# Editing a minibinder against TsaE

The target is the tRNA threonylcarbamoyladenosine biosynthesis protein TsaE from Abyssicoccus albus.

Target sequence: MILSRICTIDEVDQVIKDFLPYIKEGTLIQLTGDLGSGKTYFVQRLAKFLNINGPIKSPTFTIVKSYPFKLNDFQGVLHHMDAYRLEDSDDFALFEDVFNNENGISIVEWPIFVKDEIDQSSLSTIHVKINYTDDMDERQYIIE

Starting binder sequence: MKKEDFEKLMKNEEFLEEVIDLFREFRLSMIHQYEKYGSPNEEDREKFFKYAKYILIALENELENIIEKYLKKLQ

Computed backbone of the complex, before any changes:
Amino acid sequence: MILSRICTIDEVDQVIKDFLPYIKEGTLIQLTGDLGSGKTYFVQRLAKFLNINGPIKSPTFTIVKSYPFKLNDFQGVLHHMDAYRLEDSDDFALFEDVFNNENGISIVEWPIFVKDEIDQSSLSTIHVKINYTDDMDERQYIIE
Amino acid sequence: MKKEDFEKLMKNEEFLEEVIDLFREFRLSMIHQYEKYGSPNEEDREKFFKYAKYILIALENELENIIEKYLKKLQ
């Protein structure tokens, strides 16, 4: 358990600041949350801390979008994958780079559809779960 | 929306893919809520309908955004 916090959208940057020290070369972030929970917003804010400029959009249609980044001496590629289009697919070889990104960071939305690939990967994994709460303006972040 | 605009949207493969992707995510989100709060006790039933409402609001907003995006491309 890295953290568990209920926060508003304005507080997401602080969640990311507290989370950043756990992100190293070869980290794969499993990102889960239901429709409208804020997964894309989380990725947008994280990318900002990685000095990635320009719009970050859900890769849903293209499955993976990749962004070079440089943060001090840490430079590499951010692979942002949305795996839900692979729900009934067995052909994951096309996206091998997501699971062997030893010099960068991978983020995988809907990771349940690529669980075997994640489990077979040598990357360090972190789970970010974004849950609805009783207040529509708040979300629960669980990072483990 | 005019019938002619609807016919043009239905011919746009990118529009159709975005709509299909949205409804797929909606389906997965609803299945997750059912698995979590689908028991017959009163507390779970109350949470199920609350969170289902949030997901339905998100679906409507995203569908409107997709439709508006592709209608602008027709102009």
């Amino acid at each position: 358990m890295i953290l568990s916090r209920i926060c508003t959208i304005d507080e997401v940057d602080q969640v990311i600041k507290d989370f950043l020290p756990y992100i190293k070369e070869g980290t794969l972030i499993q990102l889960t949350g239901d429709l409208g929970s804020g997964k894309t917003y989380f990725v947008q804010r994280l990318a900002k801390f990685l000095n990635i400029n320009g719009p970050i959009k859900s890769p849903t249609f293209t499955i993976v979008k990749s962004y070079p980044f440089k943060l001090n001496d840490f430079q590499g590629v951010l692979h942002h994958m949305d795996a839900y289009r692979l729900e009934d697919s067995d052909d994951f070889a096309l996206f091998e780079d997501v699971f062997n990104n030893e010099n960068g960071i991978s983020i995988v939305e809907w990771p349940i559809f690529v669980k075997d690939e994640i489990d077979q990967s040598s990357l360090s994994t972190i789970h970010v779960k974004i849950n609805y709460t009783d207040d529509m303006d708040e979300r629960q972040y669980i990072i483990e | 929306m005019k019938k002619e605009d609807f016919e043009k949207l239905m011919k746009n493969e990118e529009f159709l893919e975005e709509v299909i992707d949205l409804f797929r995510e909606f389906r997965l989100s609803m299945i997750h809520q059912y698995e979590k709060y689908g028991s017959p006790n009163e507390e779970d039933r109350e949470k199920f309908f609350k969170y289902a409402k949030y997901i339905l609001i998100a679906l409507e907003n995203e569908l409107e955004n997709i439709i508006e995006k592709y209608l602008k491309k027709l102009q």

All structures and outcomes here are computed predictions, and none has been tested experimentally.

## Step 1: p.Ile20Glu, p.Asp21Gly, p.Tyr51His

Predicted binding improves over the starting binder. In helix 2, Asp21 gives up its hydrogen bond to target Tyr84 and salt bridge to target Arg85, which glycine only grazes. Position 20 has no steady contact before or after. In helix 3, His51 keeps tyrosine's packing on target Tyr132 but loses target Thr133 and Asp134. Binder Glu25 gains a hydrogen bond to target Trp110, but the mostly lost contacts do not explain the gain. This design becomes the template, the best so far, on which further edits are made.

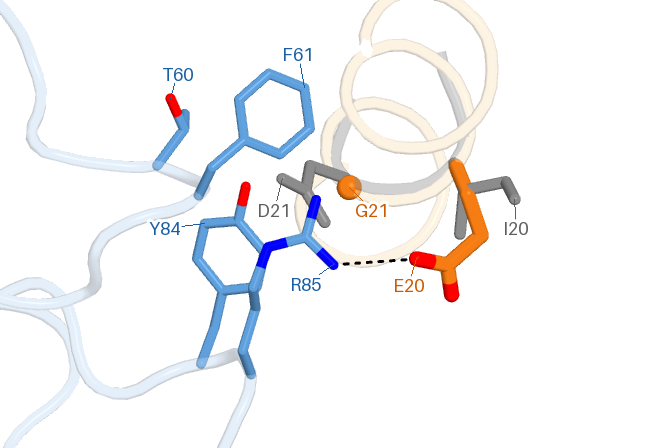
Binder edits p.Asp21Gly and p.Ile20Glu, old side chains gray and new ones orange, with target Thr60, Phe61, Tyr84 and Arg85 in blue. Each close-up shows one of several predicted models, with close polar atoms joined by dashes; the text goes by what most predictions agree on, which may be fewer bonds.

## Step 2: p.Glu25Arg, p.His51Gln, p.Tyr70Val

These edits reduce predicted binding and are dropped. Binder Glu25 forms a salt bridge with target Lys39, hydrogen-bonds to Trp110 and packs on Leu35. Arginine only packs against target Tyr84 and Trp110. Gln51 still meets target Tyr132, and position 70 stays off the interface, so the charge reversal near target Lys39 is the likeliest cause.

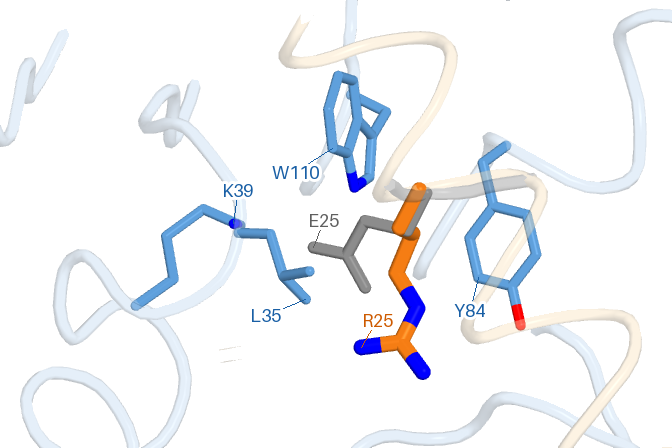
Edit p.Glu25Arg with target Leu35, Lys39, Tyr84 and Trp110.

## Step 3: p.Leu28Tyr, p.His32Tyr, p.His51Arg, p.Tyr54Lys

Predicted binding is greatly reduced, and the complex cannot be modelled reliably. In the template, Leu28 lies against target Trp110 and Phe113, and His32 hydrogen-bonds to target Asp34. Binder His51 and Tyr54 both pack on target Tyr132. Trading those two rings for flexible, charged chains may be costly, but the four edits cannot be separated.

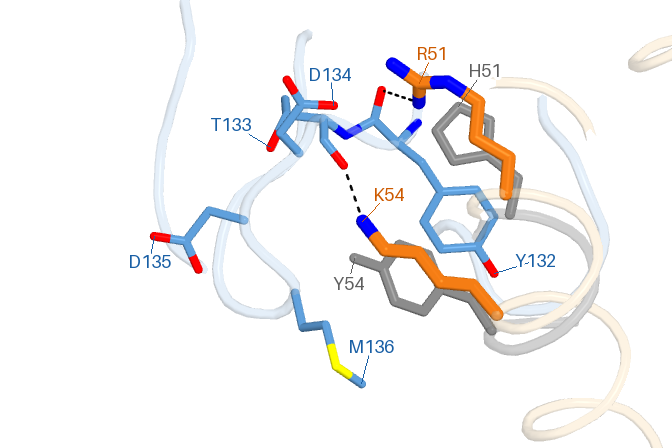
Edits p.Tyr54Lys and p.His51Arg with target Tyr132 through Met136.

## Step 4: p.Glu20Val, p.Gly21Glu, p.Leu28Tyr, p.Lys36Glu

Here predicted binding drops sharply, with no trustworthy placement of the binder. Template positions 20, 21 and 36 contact the target faintly at most, whereas Leu28 packs on target Trp110 and Phe113. Tyrosine at 28, shared with step 3, may be too bulky or polar for that spot.

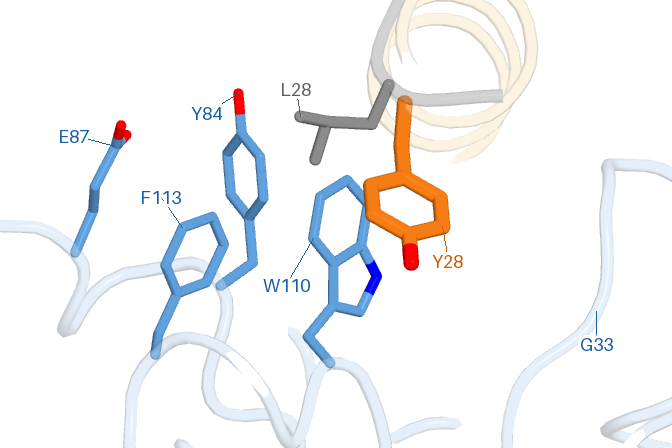
Edit p.Leu28Tyr with target Gly33, Tyr84, Glu87, Trp110 and Phe113.

## Step 5: p.Phe26Val, p.Ser29Met, p.Leu59Glu

The result is a large reduction in predicted binding and an uncertain pose. All three template residues meet target Leu35: Phe26 and Leu59 pack on it, and Ser29 hydrogen-bonds to its backbone. The edits shrink one hydrophobic partner, put a charge on another and remove the serine hydroxyl, which plausibly dismantles the site that holds this loop residue.

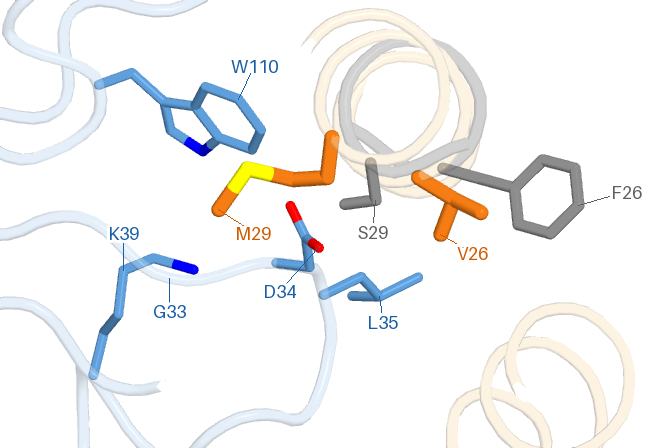
Edits p.Ser29Met and p.Phe26Val, overlaid on the template's pose, with target Gly33, Asp34, Leu35, Lys39 and Trp110.

## Step 6: p.Glu17Met, p.Glu18Asp, p.Phe49Lys, p.Asn61Arg

Predicted binding is improved, and all four edits enter the template. Like the glutamate before it, Met17 packs on target Phe61 and hydrogen-bonds through its backbone to target Arg85, but its nonpolar side chain should suit an aromatic ring better. Asp18 also packs on target Phe61, where Glu18 only brushed target Arg85. Binder positions 49 and 61 make no steady target contact. The gain may arise around target Phe61, though no edit is isolated.

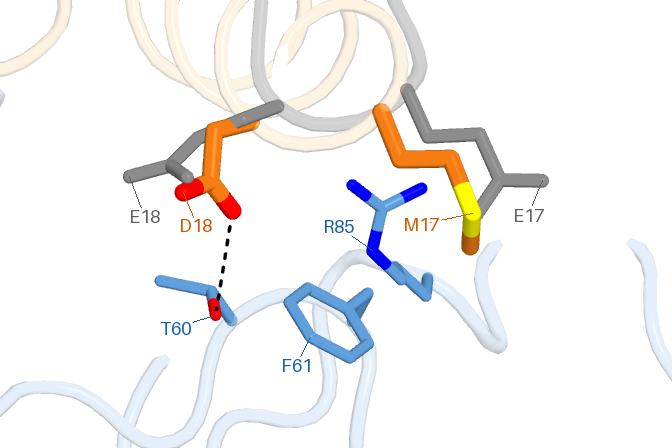
Edits p.Glu17Met and p.Glu18Asp with target Thr60, Phe61 and Arg85.

## Step 7: p.Leu28Val, p.Lys36Leu, p.Lys50Arg, p.His51Thr

Against the new template, predicted binding is much reduced. The shorter Val28 reaches target Trp110 but no longer Phe113. Leu36 loses lysine's hydrogen bond to target Asn131, and Thr51 scarcely reaches target Tyr132. Arg50 forms a salt bridge with target Asp134, but binder Lys47 loses its own, so that exchange probably does little to offset the thinner packing.

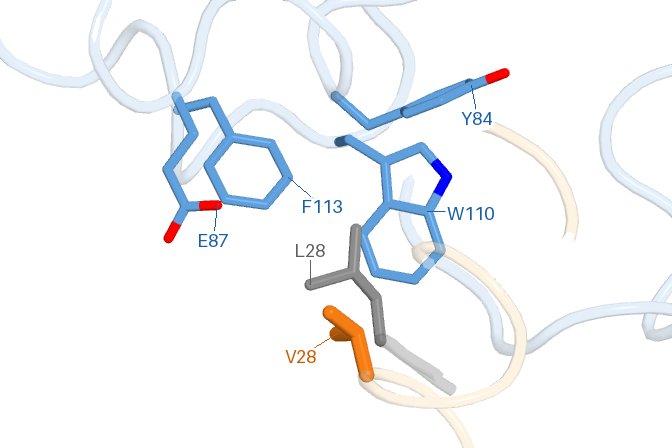
Edit p.Leu28Val with target Tyr84, Glu87, Trp110 and Phe113.

## Step 8: p.Arg24Tyr, p.Lys50Gly, p.Leu59Asp

Predicted binding falls steeply, and no dependable pose emerges. Tyrosine cannot reproduce the salt bridge from binder Arg24 to target Glu87, and glycine removes the side chain resting on target Asp134. As in step 5, an acid replaces the binder's Leu59 beside hydrophobic target Leu35. Any of these could contribute.

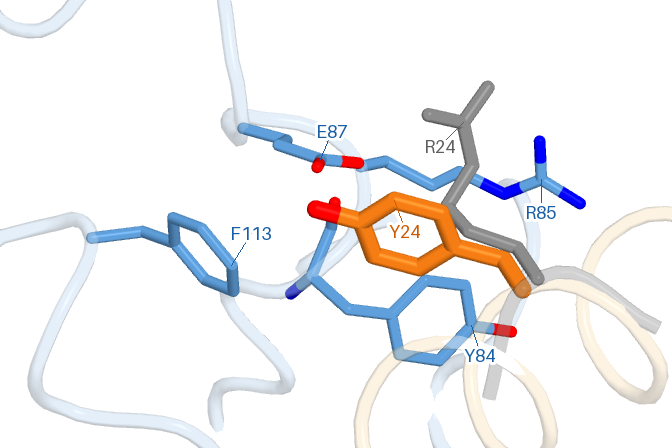
Edit p.Arg24Tyr, overlaid on the template's pose, with target Tyr84, Arg85, Glu87 and Phe113.

## Step 9: p.Leu28Phe, p.Ile55Trp, p.Ala58Phe, p.Leu59Gln

This set strongly reduces predicted binding and leaves the binder's position unresolved. Template residues Ile55, Ala58 and Leu59 all pack on target Leu35, so two large rings and a polar amide may crowd it out. Phe28 lacks tyrosine's hydroxyl, which hints that bulk could be the difficulty beside target Trp110, although the other edits confound this.

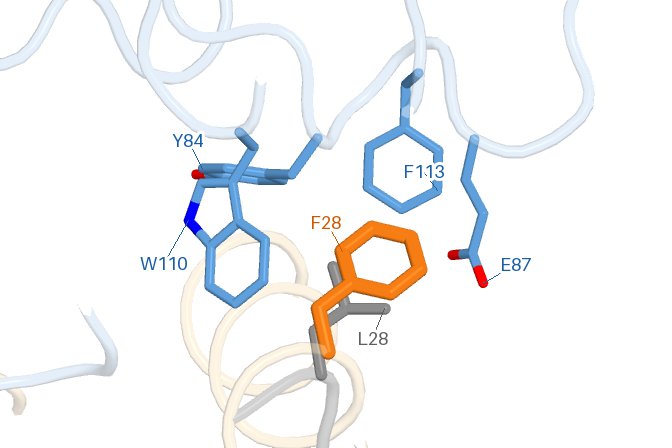
Edit p.Leu28Phe, overlaid on the template's pose, with target Tyr84, Glu87, Trp110 and Phe113.

## Step 10: p.Glu14Ala, p.Gln33Arg, p.Lys47Asp

A large reduction in predicted binding follows. Ala14 still packs on target Phe61, and Arg33 turns glutamine's hydrogen bond with target Asp34 into a salt bridge. Asp47, however, replaces a salt bridge to target Asp134 with a like charge. Binder Lys50 and His51 lose their packing on the same target loop, suggesting that repulsion loosens it.

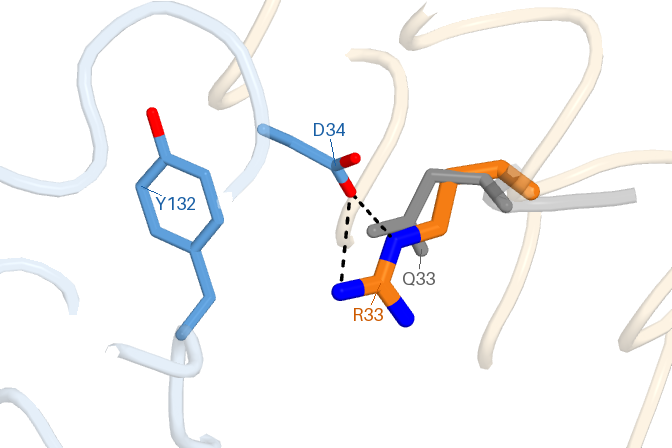
Edit p.Gln33Arg with target Asp34 and Tyr132.

## Step 11: p.Glu14Tyr, p.Leu22Val, p.Ala58Phe

Predicted binding is markedly reduced. Tyr14 retains the contact with target Phe61. Val22 hardly reaches target Leu35, on which leucine packs, and Phe58 leaves that residue for target Gly36 and Met136. A smaller and a larger side chain thus both uncover target Leu35, suggesting that fit matters as well as hydrophobicity.

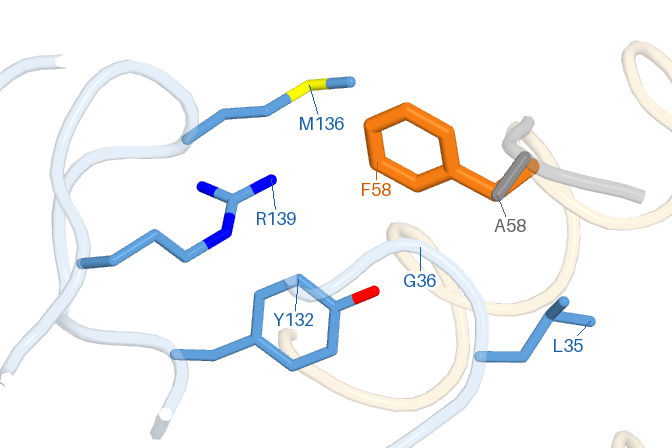
Edit p.Ala58Phe with target Leu35, Gly36, Tyr132, Met136 and Arg139.

## Step 12: p.Asp18Glu, p.Gly21Asp, p.His51Tyr

Restoring these three starting residues reduces predicted binding. Glu18 keeps the packing on target Phe61, Asp21 regains its salt bridge to target Arg85, and Tyr51 again hydrogen-bonds to target Asp134. Binder Met17 loses its backbone hydrogen bond to target Arg85, perhaps because Asp21 competes for it. As in step 1, the richer set of contacts does not give the better prediction.

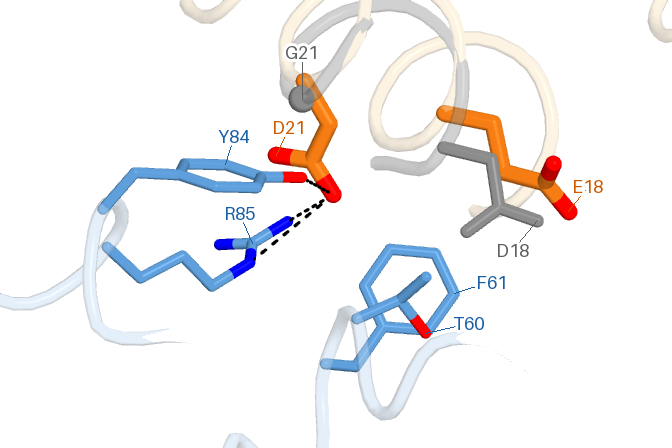
Edits p.Gly21Asp and p.Asp18Glu with target Thr60, Phe61, Tyr84 and Arg85.

## Step 13: p.Met17Glu, p.Met30Tyr, p.His32Tyr

These edits leave predicted binding far lower. Glu17 packs on target Phe61 but lacks the backbone hydrogen bond to Arg85, and position 30 remains out of contact. Tyr32 abandons histidine's hydrogen bond to target Asp34 and merely grazes target Ile112. Since Glu17 is tolerated in earlier templates, position 32 may account for much of the loss.

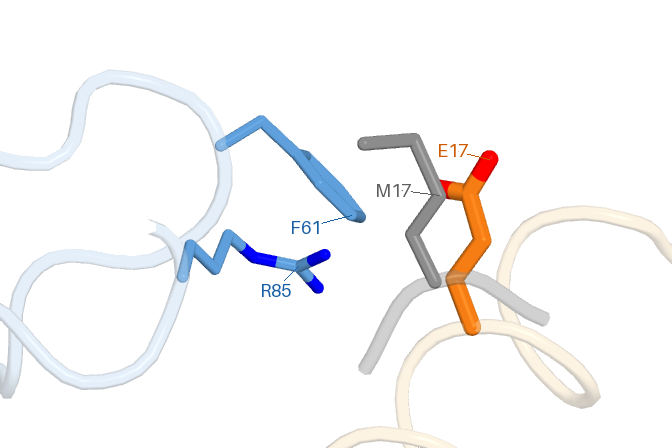
Edit p.Met17Glu with target Phe61 and Arg85.

## Step 14: p.Glu14Met, p.Glu25Arg, p.His32Leu, p.Lys50Met

Predicted binding is reduced by a wide margin. Met14 and Met50 preserve the packing on target Phe61 and Asp134, respectively. Arg25 again forfeits the bonds to target Lys39 and Trp110, while Leu32 moves from target Asp34 to Trp110. Packing alone seems a poor substitute for these polar pairings.

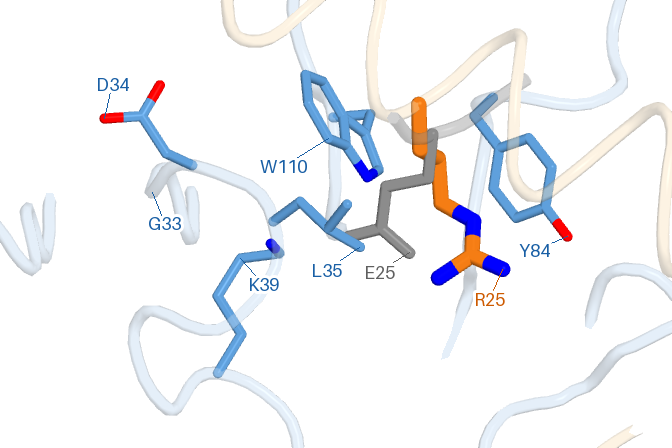
Edit p.Glu25Arg with target Gly33, Asp34, Leu35, Lys39, Tyr84 and Trp110.

## Step 15: p.Glu14Ala, p.Arg24Asn, p.Lys50Glu, p.Ile55Thr

The combination greatly reduces predicted binding. Ala14 this time loses target Phe61. Asn24 packs on target Tyr84 but lacks the charge for arginine's salt bridge to Glu87. Thr55 keeps target Leu35 but loses Tyr132. Glu50 places an acid against target Asp134, and repulsion may explain why binder Tyr54 loses its hydrogen bond to that residue's backbone.

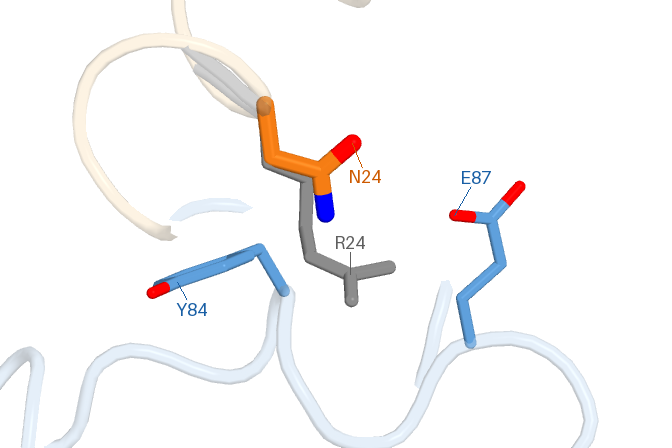
Edit p.Arg24Asn with target Tyr84 and Glu87.

## Step 16: p.Leu28Arg, p.His32Phe, p.His51Phe, p.Tyr54Phe

Predicted binding suffers a large reduction. Arg28 keeps leucine's packing but brings a charge to target Trp110 and Phe113, and binder Glu25 loses its hydrogen bond to the former. Phe32 leaves target Asp34 for Trp110. Phe51 and Phe54 still pack on target Tyr132, but without a hydroxyl, position 54 loses its hydrogen bonds to the backbone of target Asp134 and Met136. These polar losses probably add up.

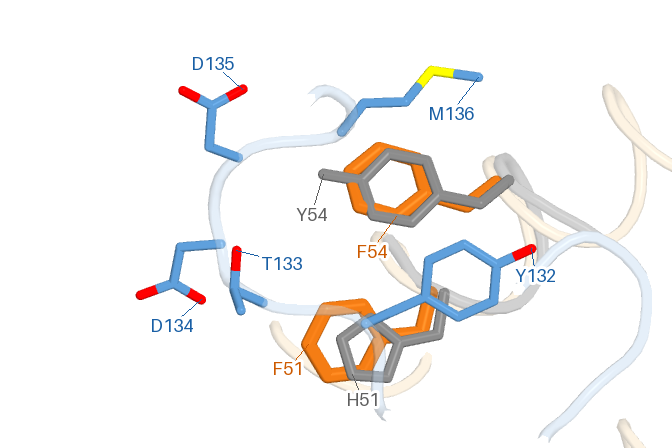
Edits p.Tyr54Phe and p.His51Phe with target Tyr132 through Met136.

## Step 17: p.Glu14Leu, p.Arg24Lys, p.Lys47Pro, p.Ile55Pro

The variant shows severely reduced predicted binding. Leu14 stays on target Phe61, and Lys24 keeps the salt bridge to target Glu87 while adding a hydrogen bond to the Tyr84 backbone. The prolines are likelier causes, since they tend to disrupt helices and both fall in helix 3. Pro47 loses the salt bridge to target Asp134, and Pro55 only skims target Leu35 and Tyr132.

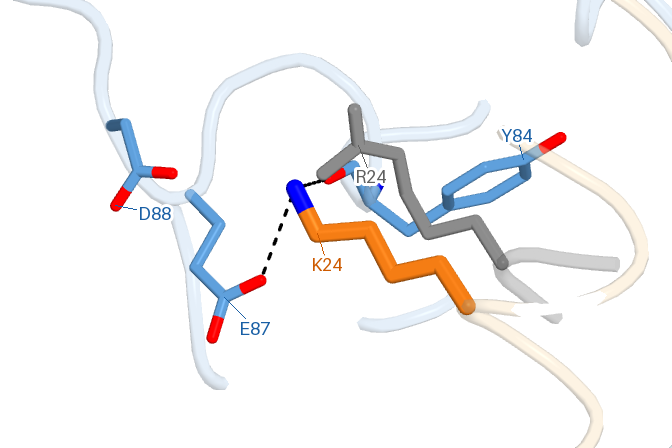
Edit p.Arg24Lys with target Tyr84, Glu87 and Asp88.

## Step 18: p.Met17Phe, p.Leu28Met, p.Glu62Arg

Predicted binding is reduced, so the template stands. Phe17 packs on target Phe61 and Arg85 but loses the backbone hydrogen bond. Met28 keeps leucine's partners, target Trp110 and Phe113, although binder Glu25 no longer hydrogen-bonds to the tryptophan. Arg62 packs on target Leu35, which glutamate only brushes. The lost hydrogen bonds may outweigh the added packing.

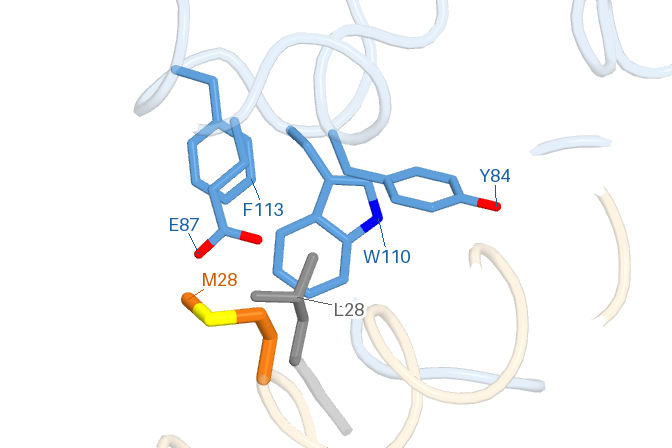
Edit p.Leu28Met with target Tyr84, Glu87, Trp110 and Phe113.

## The final design

The best design is the template from step 6, which also carries the edits of step 1. Its predicted binding is greatly improved over the start, and its interface is modelled with confidence.

Final binder sequence: MKKEDFEKLMKNEEFLMDVEGLFREFRLSMIHQYEKYGSPNEEDREKFKKHAKYILIALERELENIIEKYLKKLQ

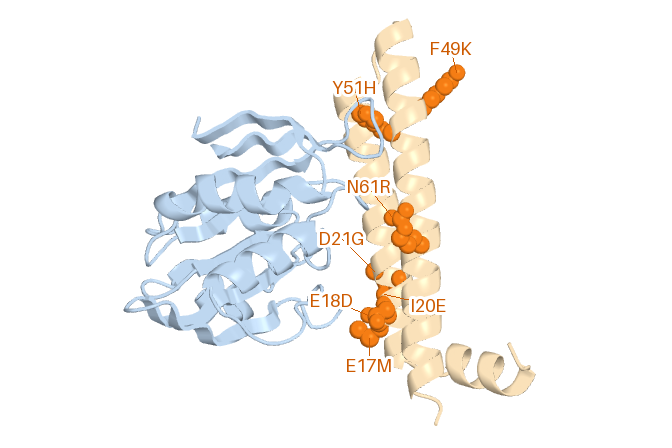
The final complex, with the target pale blue, the binder pale orange and side chains that differ from the start as orange spheres.

## What the predictions favor

Because the edits come in groups, each preference is an inference. The predictions favor a close hydrophobic fit around target Leu35, supplied by binder Leu22, Phe26, Ile55, Ala58 and Leu59, with Ser29 bonding to its backbone. Leucine is preferred at binder position 28, against target Trp110 and Phe113. Binder Met17 and Asp18 suit target Phe61, and Gly21 with His51 fares better than the more extensively bonded aspartate and tyrosine.

The favored polar pattern pairs binder Glu25 with target Lys39 and Trp110, and binder His32 and Gln33 with target Asp34. It puts basic side chains, binder Arg24 and Arg27, by target Glu87, and binder Lys47 and Lys50 by target Asp134. Binder Tyr54 offers both a ring for target Tyr132 and Met136 and a hydroxyl for that loop's backbone.

The predictions argue against arginine at binder position 25, aromatic rings at 28 or 58, replacements for His32, acids at 47 or 50, polar side chains at 59 and prolines in helix 3.